Nanobody variants against the arsenate reductase of Cytophaga

The target is arsenate reductase from Cytophaga, possibly a single domain of it; enzymes of this kind convert arsenate to arsenite.

Target sequence: MPNITLFGIKNCDTMQKAFHWLDSKHIAYTFHDFKKGNLTQEDVSFWLKDLTIEEVINKKGTTWKKLSEDEKNAVSNENAAIELILKNPSLVKRPLVQMGKKHVVGFNPEQWDILFS

The binder is a nanobody, a single-domain antibody, and its residues are numbered here sequentially along the chain.

Starting nanobody sequence: QVQLVESGGGLVQAGGSLRLSCAASGSLSQYVAVGWYRQAPGKQRELVAAILWDGTTNYADSVKGRFTLSRDNAKNTVYLQMNSLKPEDTAVYYCNVVGNSLYWGQGTQVTVSS

The site on the target combines a strand region (M99 and K102 to V105), the loop residues G100 and K101 between them, a helix running from E110 to F116, and the two chain ends, M1 and P2 at one and S117 at the other. It offers greasy side chains such as I114 and L115, positive charge at K101 and K102, negative charge at E55 and E110, and exposed backbone. In the starting design, CDR1 and CDR2 lay over the strand region and L115, while CDR3 ran along the helix. All structures, and the effect of every mutation, were inferred from a structure prediction model's confidence in the interface; nothing was measured. Each variant below was compared with the template, meaning the leading design at that point.

The first variant carried G99N, in CDR3. It ranked about the same as the template, which was kept. The binder's G99 made a hydrogen bond to the target's Q111 through its backbone, and N99 made the same one. Since that bond does not use the side chain, the swap probably had little to disturb.

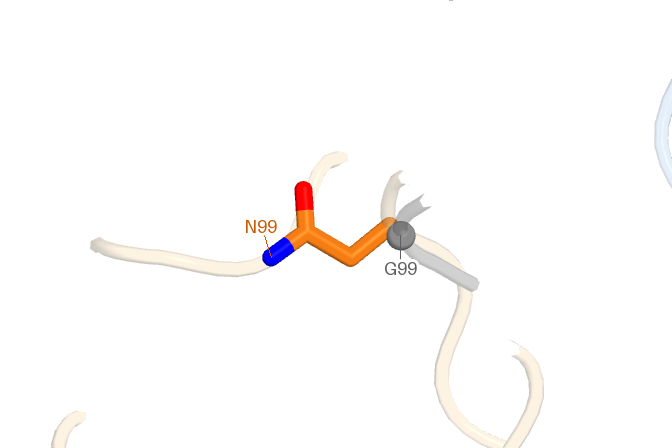
G99N in close-up, with the old side chain in gray and the new one in orange; no target residue, which would be blue, is close enough to be drawn. Each close-up shows one of several predicted models, with close polar atoms joined by dashes; the description keeps to bonds found in a majority of the models.

The second variant joined N58L in CDR2 with V98N in CDR3. It was predicted to bind far worse, and the template stayed. V98 had packed against the target's Q111, I114 and L115, whereas N58 only grazed I114 and S117. Neither new residue could be placed with confidence. A polar asparagine probably suits the greasy patch at I114 and L115 poorly, though the pair cannot be separated here.

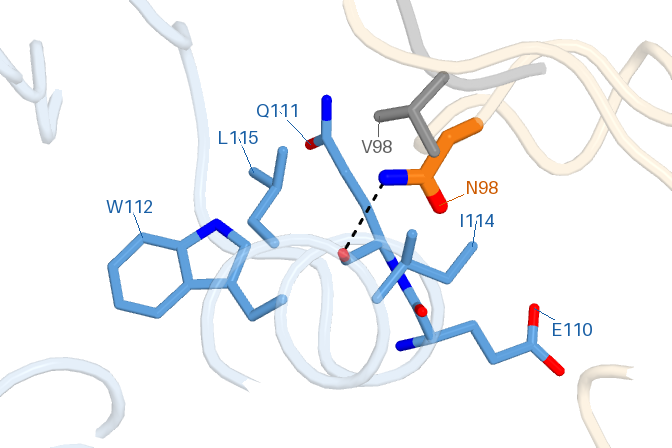
V98N in close-up, with target residues E110, Q111, W112, I114 and L115.

Next came G99I+L102Y, both in CDR3. This variant ranked worse, so the template was unchanged. The binder's G99 had its backbone bond to Q111, and L102 rested on E110 and Q111; the model gave no reliable position for either replacement. The contacts do not show which mutation did the harm.

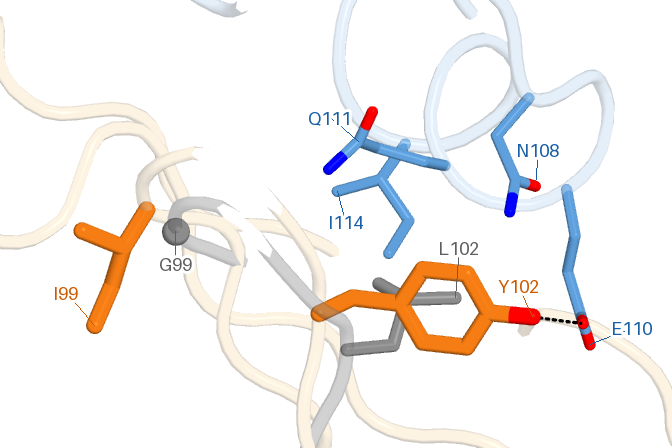
G99I and L102Y in close-up, with target residues N108, E110, Q111 and I114.

L52Y, in CDR2, was tested alone. It was predicted to bind far better and became the new template. L52 had only packed on the target's L115. Y52 instead formed a hydrogen bond to the backbone of L115, something leucine's side chain cannot do, and this may explain much of the gain. Around it, the binder's Y37 and W53 gained hydrogen bonds to S117 and to the backbone of M99, while R45 lost its salt bridge with E110.

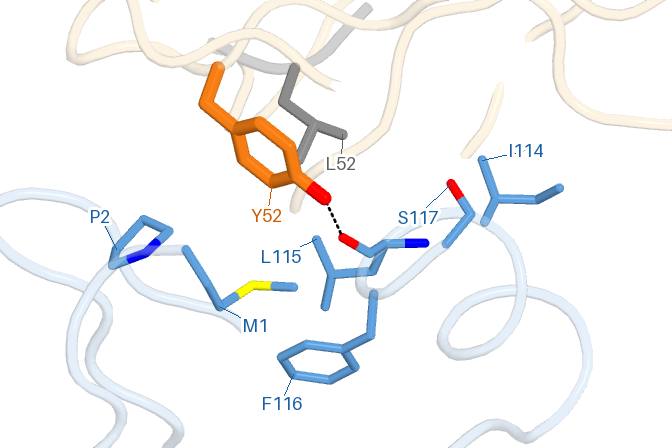
L52Y in close-up, with target residues M1, P2, I114, L115, F116 and S117.

The following variant was W53Y+L102V, one mutation in CDR2 and one in CDR3. It ranked better and was carried forward as the template. W53 had packed along M99 to K102 with one hydrogen bond, to the backbone of M99. Y53 covered the same stretch, reached P2, and bonded to the backbone of both M99 and K101. V102 kept its contact with I114 and added Q111. The smaller aromatic with its hydroxyl may suit this polar backbone, but L102V came along and could share the credit.

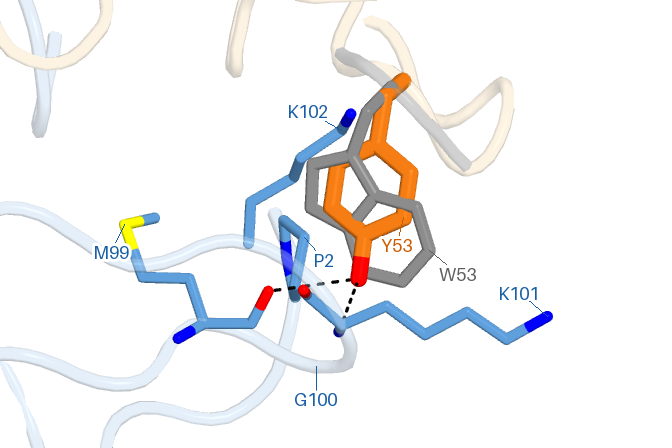
W53Y in close-up, with target residues P2, M99, G100, K101 and K102.

V32Y in CDR1 was then paired with V102F in CDR3. The pair was predicted to impair binding severely, and the template was retained. V32 had sat against M99, K102 and L115, and V102 against Q111 and I114; neither aromatic replacement settled into a dependable position. Both are much bulkier than valine, so crowding is a possible cause at either place.

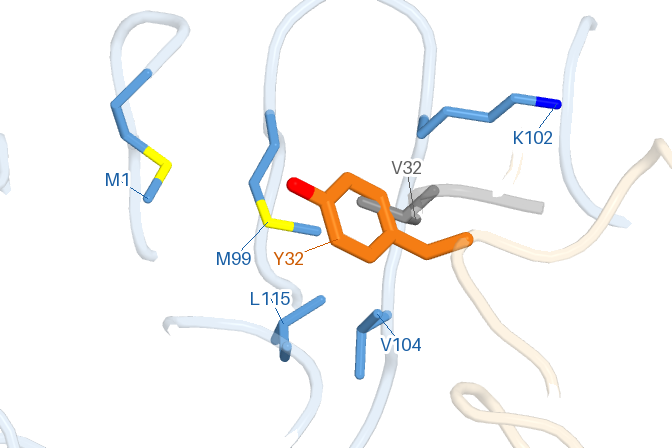
V32Y in close-up, with target residues M1, M99, K102, V104 and L115.

D54T, a single mutation in CDR2, ranked far worse than the template, which stayed in place. D54 touched only the target's P2, and T54 could not be positioned with confidence. So slight a contact does not explain so large a drop.

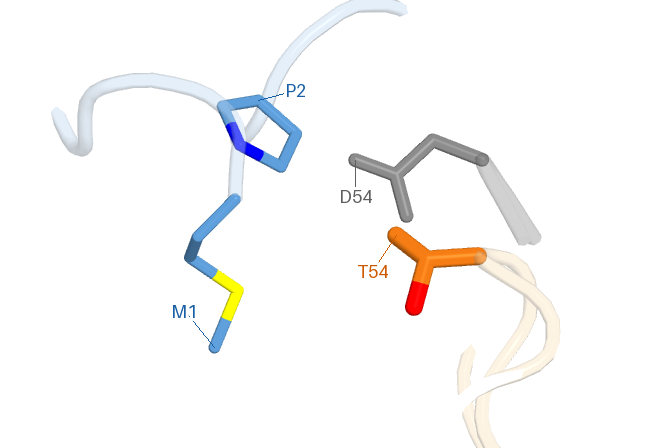
D54T in close-up, with target residues M1 and P2.

V32A+Y53F changed CDR1 and CDR2 together. The variant was predicted to bind far worse, leaving the template as it was. A32 kept only a faint touch on K102 and L115 and no longer met M99. F53 still packed on P2, M99 and K102 but lost the hydrogen bonds to the backbone of M99 and K101, as expected of a tyrosine without its hydroxyl. Either loss, or both, may have mattered.

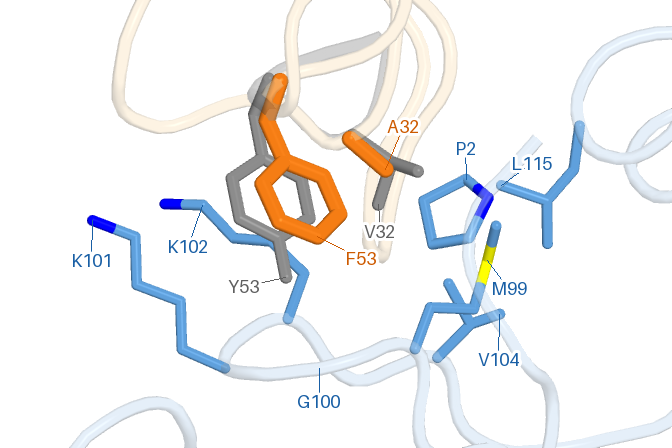
V32A and Y53F in close-up, with target residues P2, M99, G100, K101, K102, V104 and L115.

Q30D, in CDR1, put an acid near the target's K102. It ranked level with the template, which was not replaced. Q30 had only skimmed K102, and D30 did no more. Opposite charges can attract, but no salt bridge appeared in the model.

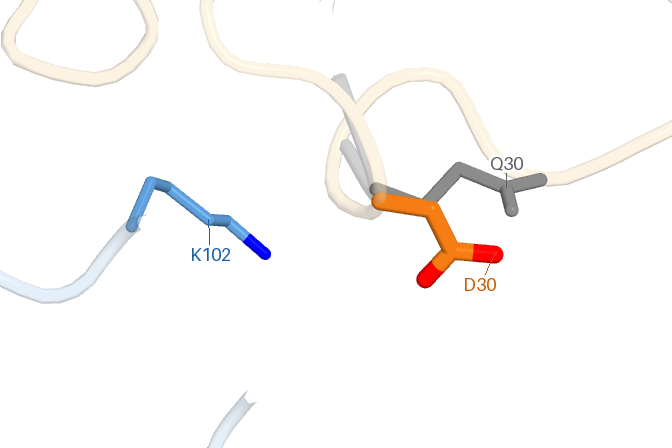
Q30D in close-up, with target residue K102.

D54Y returned to CDR2 as a lone mutation. It was predicted to bind far worse, and the template held. The aspartate's contact with P2 was replaced by a tyrosine that the model could not place reliably. As with threonine here, the contacts leave the size of the loss unexplained.

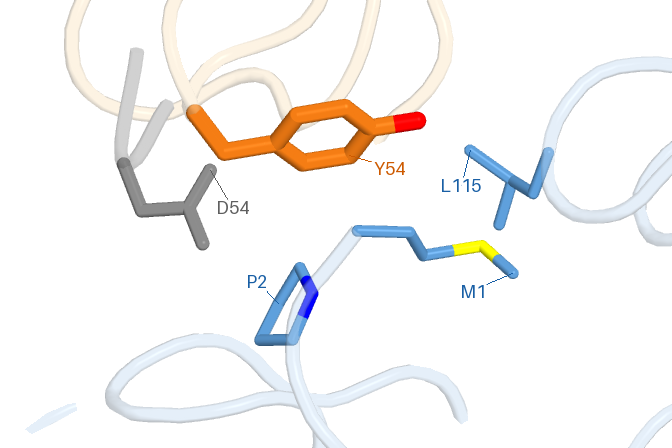
D54Y in close-up, with target residues M1, P2 and L115.

V32M+T56R touched CDR1 and CDR2. This variant ranked far worse, and the template was kept. M32 met the same target residues as V32 had: M99, K102 and L115. T56 lost its hydrogen bond to the backbone of M1, and R56 merely brushed L115. Nearby, Y52 let go of M1 and P2, while W104 gained a hydrogen bond to E110. The lost contacts around M1 may be part of the cause, though V32M cannot be cleared.

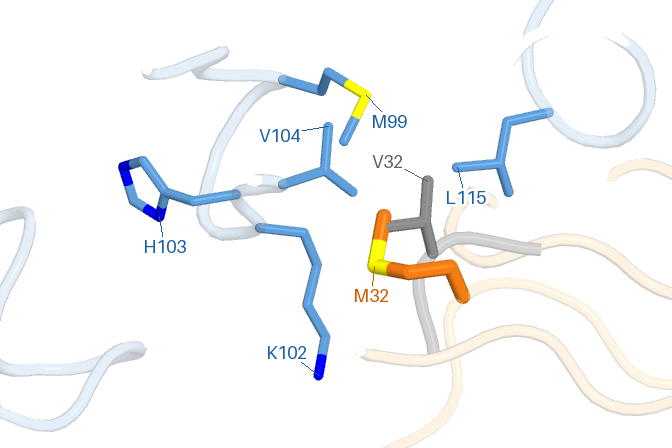
V32M in close-up, with target residues M99, K102, H103, V104 and L115.

Q30S was combined with N100I, in CDR1 and CDR3. The result was predicted to bind about as well as the template, which stayed. S30 kept the same light touch on K102. N100 had used its side chain to bond with E55 and the backbone of V105; I100 gave up both, packed on L51, and kept the backbone bond to Q111. The new greasy contact may have offset the lost polar ones.

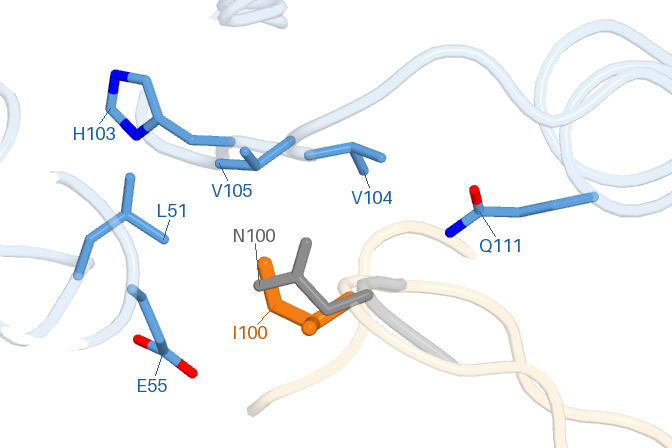
N100I in close-up, with target residues L51, E55, H103, V104, V105 and Q111.

Y53P+D54K altered two neighbors in CDR2. The variant was predicted to bind far worse, so the template did not change. Neither new side chain found a trustworthy position. Proline has no way to make the side-chain hydrogen bonds that Y53 made to M99 and K101, which is a likely part of the loss, but D54K was present too.

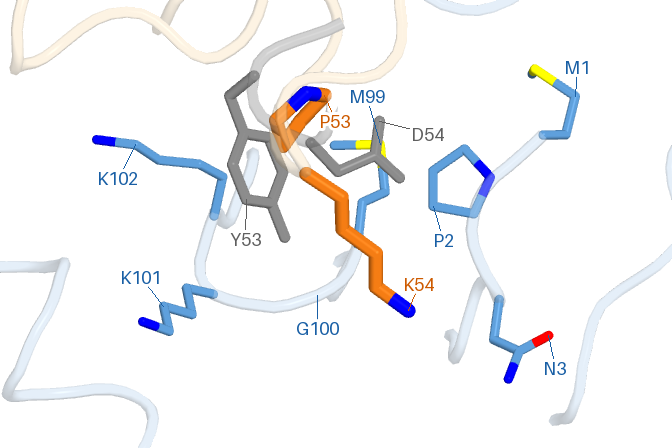
Y53P and D54K in close-up, with target residues M1, P2, N3, M99, G100, K101 and K102.

Y52H+Y53R replaced both CDR2 tyrosines. It ranked far worse, and the template remained. Y52 had packed on M1, P2 and M99 and bonded to the backbone of L115 and S117; Y53 had spanned P2 to K102. No reliable arrangement was found for their replacements. Arginine's positive charge close to K101 and K102 is a plausible problem, though not one that can be separated from Y52H.

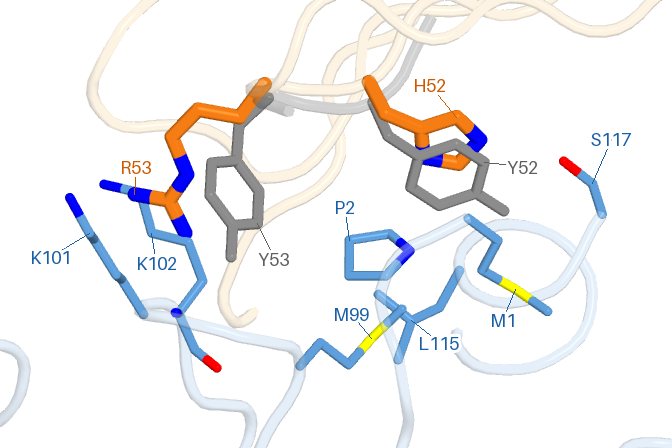
Y52H and Y53R in close-up, laid onto the earlier design's pose, with target residues M1, P2, M99, K101, K102, L115 and S117.

G99N appeared again, now with S101A beside it in CDR3. The variant ranked about the same, and the template was left alone. N99 preserved the backbone bond to Q111, and residue 101 hardly met Q111 either before or after. With so little altered, a flat result is unsurprising.

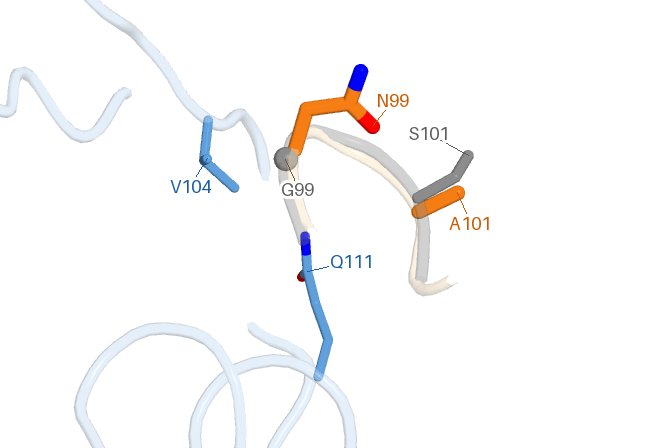
G99N and S101A in close-up, with target residues V104 and Q111.

N58L was tested by itself in CDR2. It was predicted to bind worse, so the template stood. N58 had by now formed a hydrogen bond to the backbone of the target's S117. L58 could only pack there, and Y52 lost its own bond to S117 as well. Replacing a polar side chain with a greasy one probably cost this polar anchor.

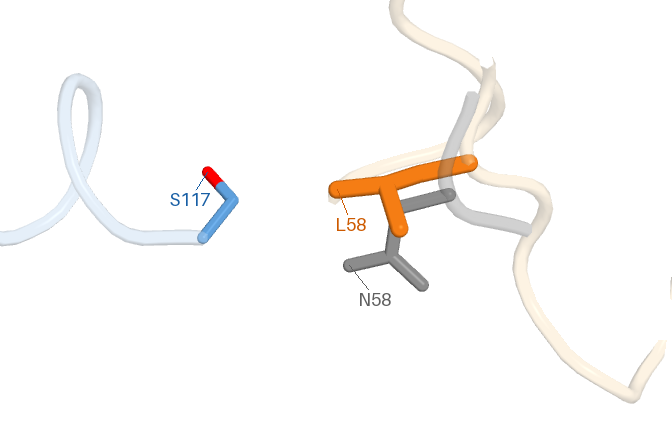
N58L in close-up, with target residue S117.

D54W+V102Y changed CDR2 and CDR3. It ranked better and became the template. W54 packed on M1, P2 and M99, contacts that Y52 gave up, although Y52 kept its hydrogen bonds. Y102 held on to Q111 and I114, added E110, and formed hydrogen bonds to N108 and E110. These added contacts may account for the gain, but the share of each mutation is unknown.

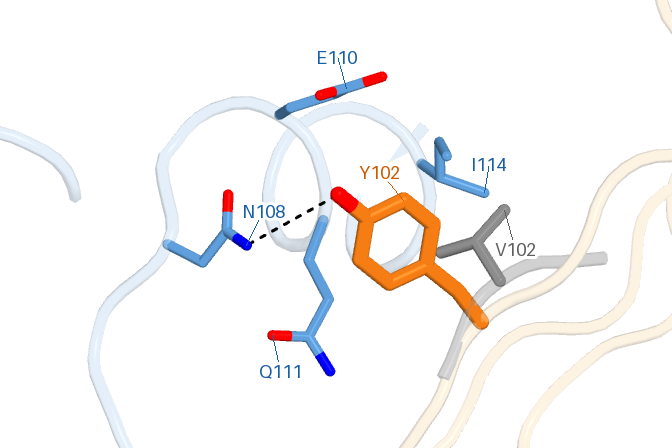
V102Y in close-up, with target residues N108, E110, Q111 and I114.

Y52I+Y53L took both tyrosines out of CDR2. The variant was predicted to bind far worse, and the template was kept. I52 packed on I114 and L53 on K102, but all the hydrogen bonds from the two tyrosines disappeared, and the whole pose shifted. Greasy side chains cannot replace those bonds, which probably contributed.

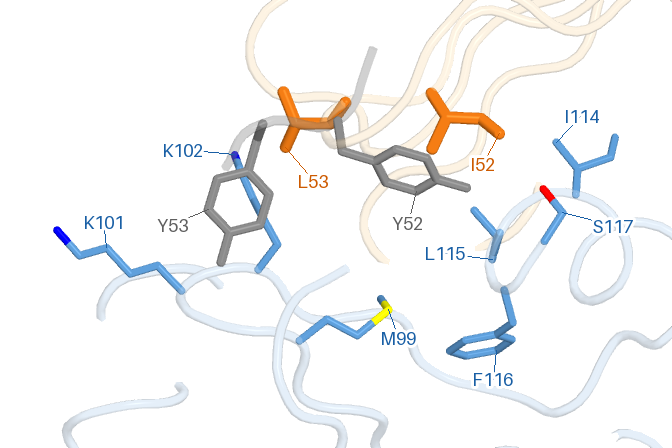
Y52I and Y53L in close-up, with target residues M99, K101, K102, I114, L115, F116 and S117.

The best design overall was therefore the D54W+V102Y variant. It differs from the start by L52Y, W53Y, D54W and L102Y, and was predicted to bind far better.

Final nanobody sequence: QVQLVESGGGLVQAGGSLRLSCAASGSLSQYVAVGWYRQAPGKQRELVAAIYYWGTTNYADSVKGRFTLSRDNAKNTVYLQMNSLKPEDTAVYYCNVVGNSYYWGQGTQVTVSS

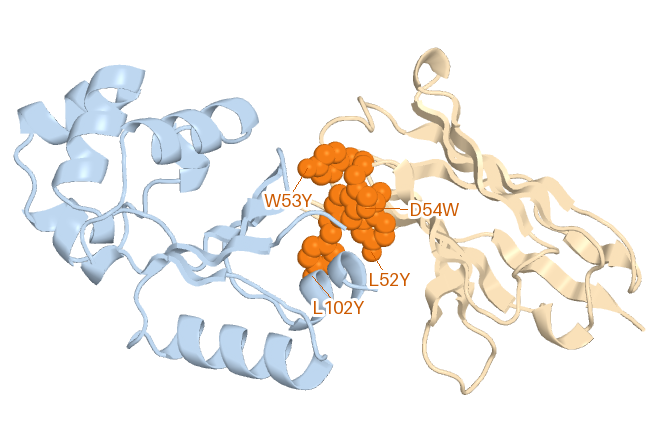
The whole final complex, with the target in pale blue, the binder in pale orange, and the side chains that differ from the start as orange spheres.

For this target, the predictions favor a CDR2 rich in aromatic residues that can also form hydrogen bonds. The clearest lesson is tyrosine at 52, which gained greatly over leucine on its own and bonds to the backbone of L115 and S117. Tyrosine also looks right at 53, facing the backbone of M99 and K101: phenylalanine, proline, arginine and leucine all accompanied large losses, though always with a second mutation. Asparagine at 58 is worth keeping for its bond to S117, since leucine alone ranked worse. At 54, tryptophan succeeded together with tyrosine at 102, yet threonine and tyrosine each failed alone, so no simple rule about size or aromaticity holds there. Tyrosine at 102 can engage N108 and E110, but it ranked worse earlier alongside G99I, so its value may depend on its surroundings. Valine is the safer choice at 32, where tyrosine, alanine and methionine all came with large losses, and probably at 98, against I114 and L115; these too were tested only in pairs. Positions 30, 99, 100 and 101 tolerated some changes, notably asparagine at 99, where the backbone makes the bond to Q111. What to avoid, on these predictions, is giving up the polar side chains that reach the target's backbone, or placing a positive charge beside K101 and K102.